# Redesigning a minibinder against a Ycf48/Hcf136-like protein

The target is a bacterial photosynthesis system II assembly factor Ycf48/Hcf136-like domain-containing protein, or possibly one domain of it.

Target: MAGALKHVSVAADGTVWGVNAADKIYRWTGSAWEQVAGALSQISAGSAAQVWGVNSDGKIYQRTGTSWTQVPGALKHVSVAADGTVWGVNAAGNNPPIALAPRPGQRVLRLQVRYALGLRRRLHDARAPEVAGS

Starting 69-residue minibinder: SEEEIRRAVEAVRRIVREDFPELFRARNPRMHVSQRGNKVFIRIDAETPSGWDMTIPFEVTVTEEEASQ

The two are predicted to dock like this:
């Protein structure tokens, strides 16, 4: 195991996962750290069945069996509950003015945008098909 | 102000187009906007085609600054 983990997540059921500075992924087996395939910059464990993380590009992954499944969105940090509810944040972004560069001394509005993302899997997915040709 | 809200919604729309393009094909999209002080809060709720209930609360901080070179 790498000598130092940069991030460790502990779930209420005792599940422990971590990542090191090289984005290597580790799981605590009860007696040792086991390296897990993949690369994540941050990881969150809600339970043995609910482990999520993000990679250095901001892509979001859910642990599914022995693999990682990508889900929609872009985040820097996620947190997952035992019931599979996920929240996360993106880095704050400054949105530049849409139009012309302002003149020196002119009063302008600066916008800083932060967002979080909540995802919950629909247990009864009865979505109707999109109407074609509309 | 209304201008601050319009600017905030426009900024959020750009982020949605870049990070959440699936939302333009979502079922039951809902947007709620409020403002308190220099912050505009925009919350989007939607049902994605990929089977997720998605909630995105945005906080847009608006500050008036003097332009510089």

The site centers on a target strand, G105 to R121, rich in arginines and hydrophobic residues. The binder's third strand pairs with it through backbone hydrogen bonds, while its first helix and the following loop cover target L109, L111, V113, Y115 and L117. All structures and shifts in binding described here come from a computational assessment of predicted interfaces, not from measurement.

1. The first round combines E10L and I15Y in the first helix with D53S in the third strand. E10 has no steady partner, I15 touches target V113 and Y115, and D53 forms a salt bridge with target R122. The score is about level, so the starting design stays. L10 reaches target I98, Y15 keeps the same neighbors, and S53 retains only its backbone bond. The salt bridge may be dispensable, or its loss offset.

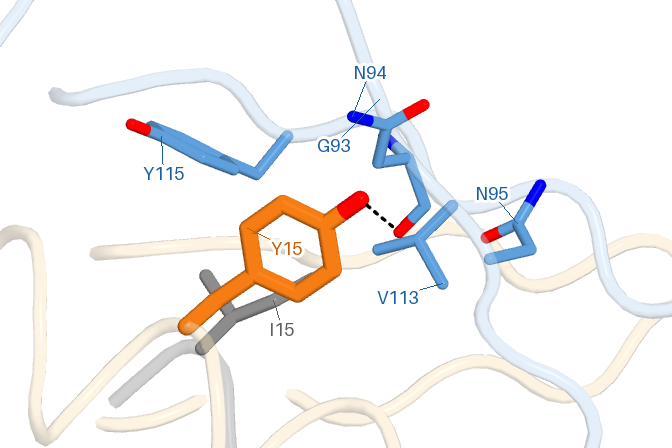
I15Y beside target N95, V113 and Y115, with the old side chain gray, the new one orange and target residues blue. Here and below, any dashes link polar atoms that lie close in one sampled model; some don't hold up in repeat predictions, and the text doesn't count them.

2. F58K, V60I and A67L alter the third strand, where F58 meets target Y115, V60 meets target L111 and V113, and A67 lies against target P102 and Q106. The calculation strongly disfavors this variant. It cannot be placed reliably, so its contacts are unknown. A lysine charge in a hydrophobic patch is one plausible cause.

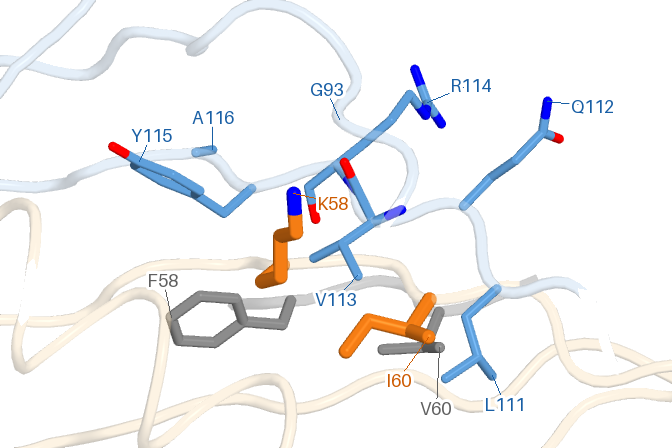
V60I and F58K, laid onto the earlier design's pose, near target L111, V113 and Y115.

3. P57L replaces a third-strand proline that touches target W87 and A116. The change is predicted to boost binding and gives the best design so far. Leucine keeps the W87 contact and the backbone bond to A116. It probably suits strand pairing better, since proline lacks an amide hydrogen, and it offers the tryptophan a nonpolar surface.

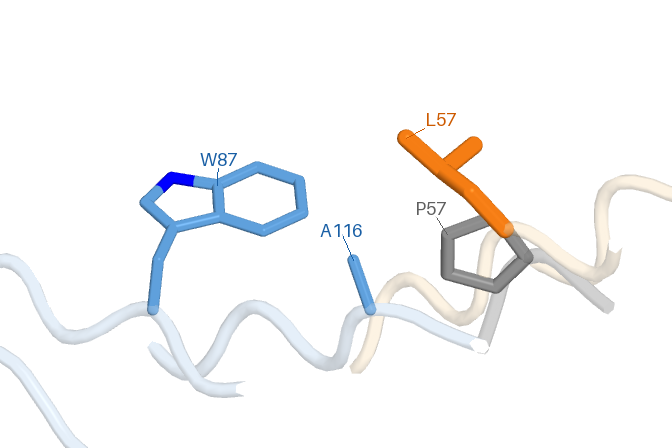
P57L with target W87 and A116.

4. Next come D19N, I56L and T63I. D19, ending the first helix, touches target A74 and hydrogen-bonds to target Y115. In the strand, I56 touches that tyrosine and T63 pairs with the backbone of target R110. The result is superior by the score, and all three changes carry forward. N19 now bonds to the backbone of target G73, L56 shifts to target L117, and I63 adds contact with target Q112. Any of these could contribute.

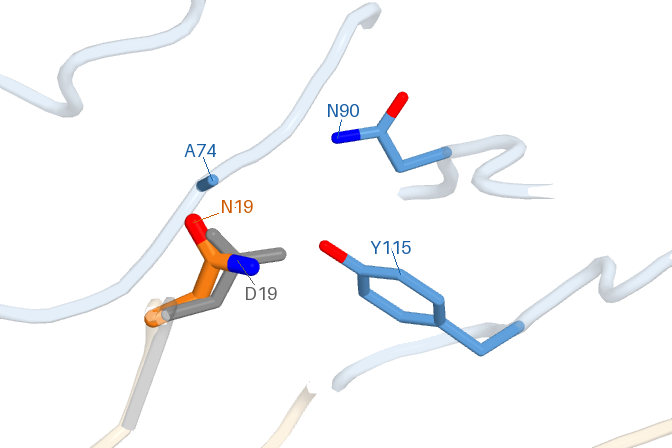
D19N near target A74, N90 and Y115.

5. This round makes F20L, F58W and E64H. Loop residue F20 rests against target G73, Y115 and L117, and F58 shares that tyrosine. E64 touches target L109 and forms a salt bridge with target R107. The variant is far inferior by the score and is dropped. L20 loses Y115 and L117, W58 adds target V113, and H64 loses the bridge. Disturbed packing around Y115 is a likely cause, though no change is isolated.

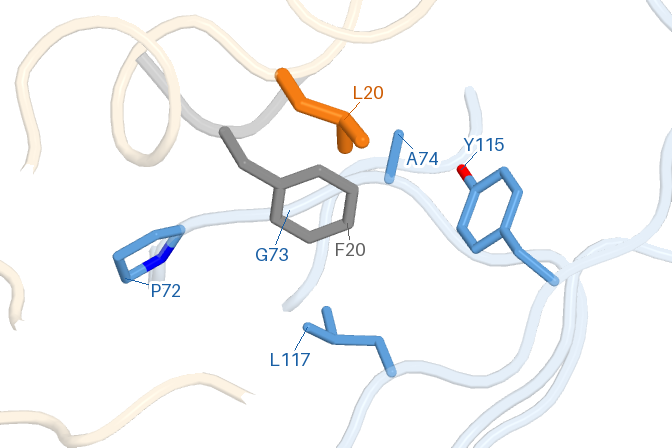
F20L among target G73, A74, Y115 and L117.

6. L57R, E64N and E65Q replace the leucine on target W87 and the strand glutamates that pair with target R107 and R110. Together they are predicted to diminish binding sharply, and none is kept. R57 still touches W87, but both salt bridges vanish, with Q65 hydrogen-bonding to R110 instead. A more positive binder strand probably suits this arginine-rich surface poorly.

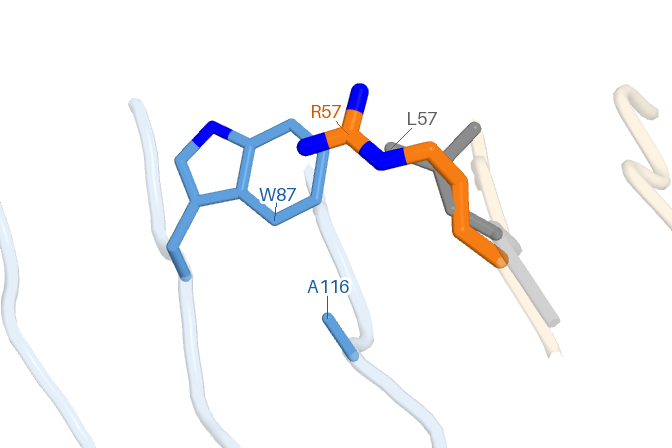
L57R with target W87 and A116.

7. E4F, E22D and M54Q fall in the first helix, second helix and third strand. E4 has no steady contact, E22 grazes target P72, and M54 lies on target L117 and L119. The calculation favors the trio, which joins the best design so far. F4 brushes target L109, D22 settles against P72, Q54 keeps both leucines, and binder R14 gains a hydrogen bond to target N95. Several small adjustments may add up.

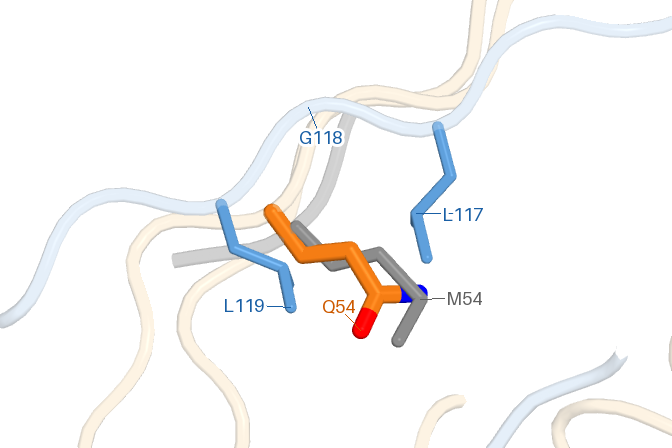
M54Q beside target L117, G118 and L119.

8. L56V, L57Y and Q69Y change strand residues touching target L117 and W87, and the terminal residue touching target P104. By the score, the variant is far inferior and is set aside. V56 moves to target Y115, both new tyrosines keep their predecessors' partners, and binder R14 loses its hydrogen bond. Poorer coverage of L117 or excess bulk at position 57 may be responsible.

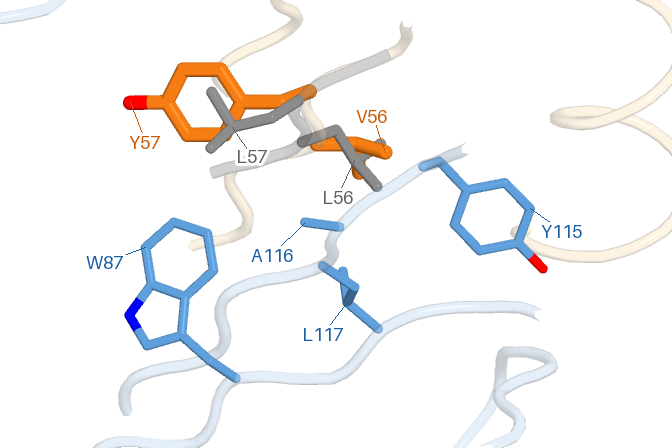
L57Y and L56V near target W87, Y115 and L117.

9. V62A trims a strand residue lying against target L109 and L111. Predicted binding is essentially unchanged, and valine stays. Alanine only skims target R110 and L111, but binder F4 now reaches L111, perhaps making up for the lost packing.

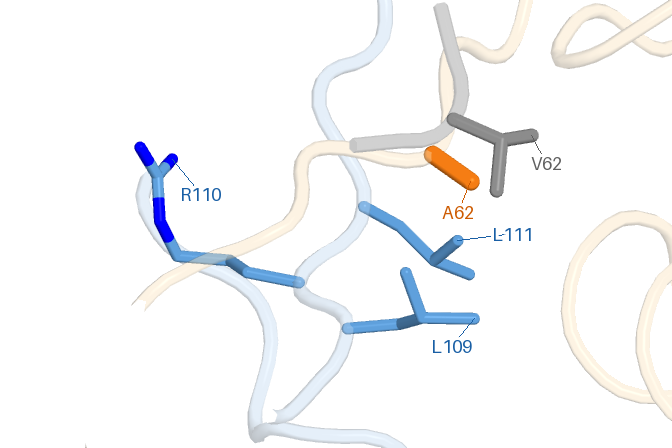
V62A with target L109, R110 and L111.

10. A11Y, G51N and A67L enlarge small residues. Helical A11 lightly contacts target N95, L111 and V113. At opposite ends of the strand, G51 pairs with target R122, and A67 with target G105 and Q106. The set is heavily disfavored by the calculation and discarded. Each new side chain adds contact, yet L67 loses the backbone bond to G105, and binder S50 loses its bond to target R121. The added bulk may distort the pairing.

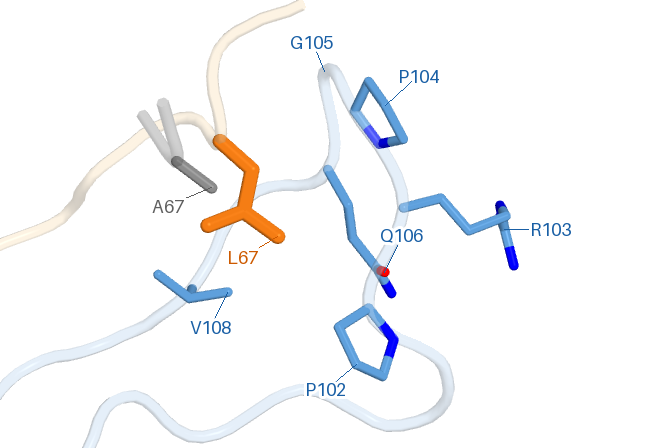
A67L near target P102, G105, Q106 and V108.

11. A11R, D53E and I63E replace the lightly engaged helical alanine, the aspartate bridging to target R122, and the isoleucine on target Q112. They are predicted to diminish binding and are not retained. R11 touches target L111, while both glutamates keep only backbone bonds. Binder I15 also leaves target Y115, and binder G51 unpairs from R122. Since the first round tolerates losing the salt bridge, crowding at position 11 may matter more.

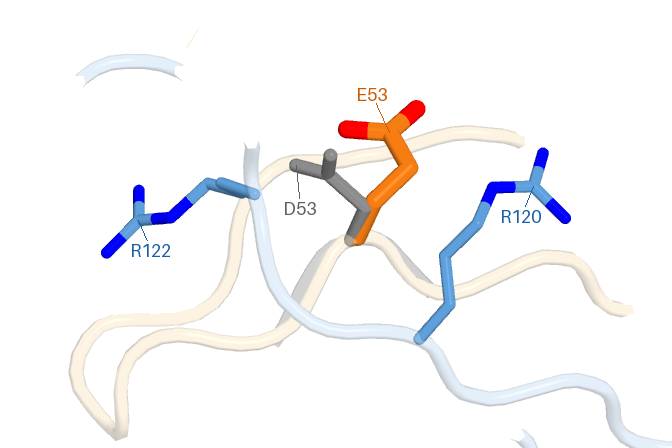
D53E beside target R120 and R122.

12. T61Y changes a strand residue whose only contact is backbone pairing with target Q112. The calculation shows no clear preference, so threonine remains. The tyrosine ring adds side-chain contact with Q112, but covering this polar residue apparently offers little.

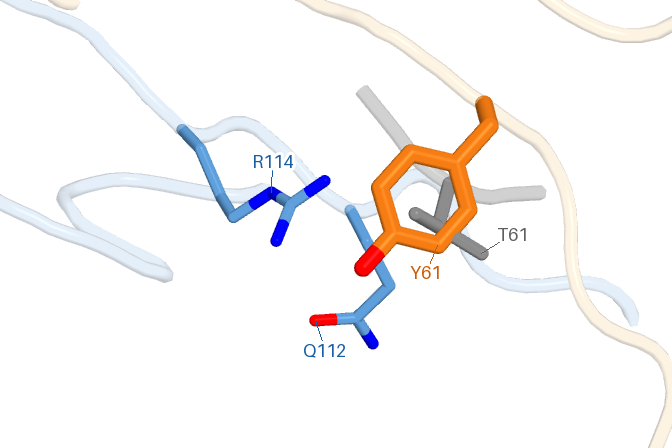
T61Y with target Q112 and R114.

13. F58I alone replaces the strand phenylalanine against target Y115. The variant is inferior by the score, and F58 stays. Isoleucine still touches Y115, as binder L56 now does, while binder R14 loses its hydrogen bond. A flat phenyl ring probably fits the tyrosine better than a branched aliphatic group.

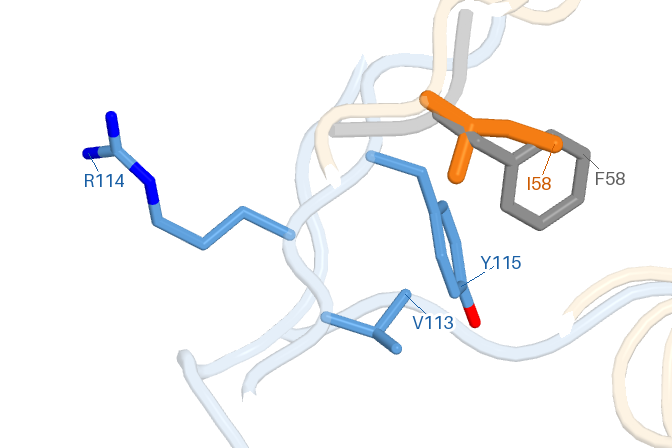
F58I beside target V113, R114 and Y115.

14. I63Q puts a polar side chain where isoleucine touches target Q112. The score hardly moves, leaving the best design so far in place. Glutamine keeps the backbone bond to target R110 but loses Q112, and binder R14 releases target N95. Neither lost contact seems essential, which hints that the gain in round 4 owes more to the other changes.

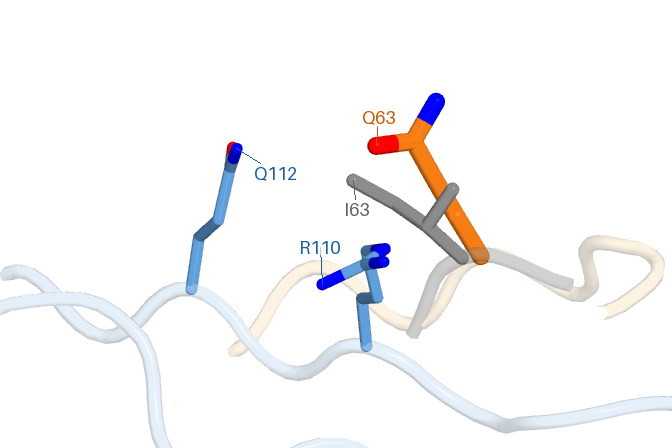
I63Q with target R110 and Q112.

15. R14E, R27K and E64Q alter charged residues. Helical R14 bonds to target N95, loop residue R27 sits near the like charge of target R122, and E64 bridges to target R107. Predicted binding stays about the same, and the changes are not adopted. E14 and K27 have no steady contacts, and Q64 keeps only target L109. The lost polar interactions may be minor, or balanced by reduced repulsion.

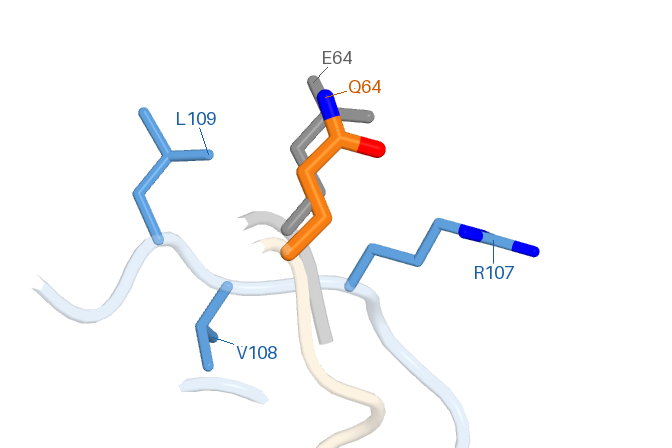
E64Q near target R107, V108 and L109.

16. F20E, E64D and E65T replace the loop ring on target G73, Y115 and L117, and the glutamates paired with target R107 and R110. The calculation disfavors them by a wide margin, and they are dropped. E20 hydrogen-bonds to target A74 and Y115 but leaves L117. D64 keeps its salt bridge but loses target L109, and T65 loses R110. New hydrogen bonds apparently cannot replace the lost nonpolar contact and charge pairing.

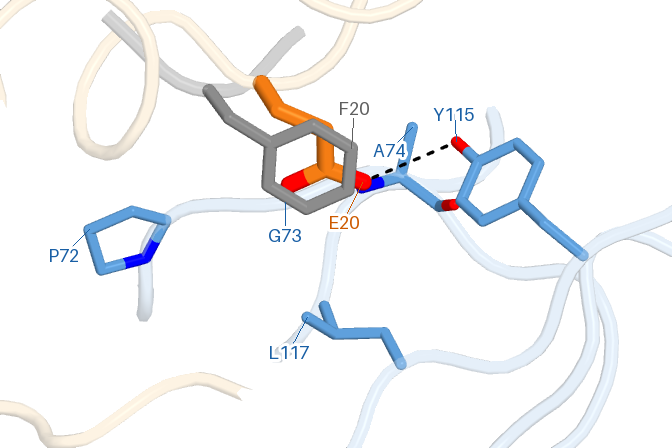
F20E among target G73, A74, Y115 and L117.

The overall best design comes from round 7 and carries E4F, D19N, E22D, M54Q, I56L, P57L and T63I. It is far superior to the start by the score, and its interface is predicted with confidence.

Final design: SEEFIRRAVEAVRRIVRENFPDLFRARNPRMHVSQRGNKVFIRIDAETPSGWDQTLLFEVTVIEEEASQ

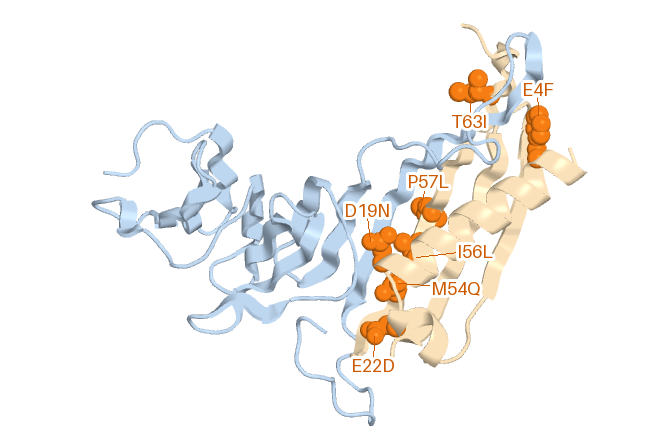
The final complex, with the target pale blue, the binder pale orange and side chains that differ from the start as orange spheres.

For this target, the predictions favor a long binder strand, positions 51 to 67, paired backbone to backbone with the target strand. The clearest side-chain preferences come from single changes: leucine over proline at 57, against target W87, and phenylalanine over isoleucine at 58, against target Y115. Combined changes suggest keeping binder F20 and L56 over target L117, an acidic residue at 65 opposite target R110, and small residues at 11, 51 and 67. Binder N19, F4, D22 and Q54 are favored only as members of groups.

Binder positions 61 to 63 tolerate the single changes tried, and the salt bridges from 53 and 64 appear negotiable. The predictions argue against charge at 20 or 58, a more positive strand facing the target's arginines, and bulk that adds contacts at the expense of backbone pairing.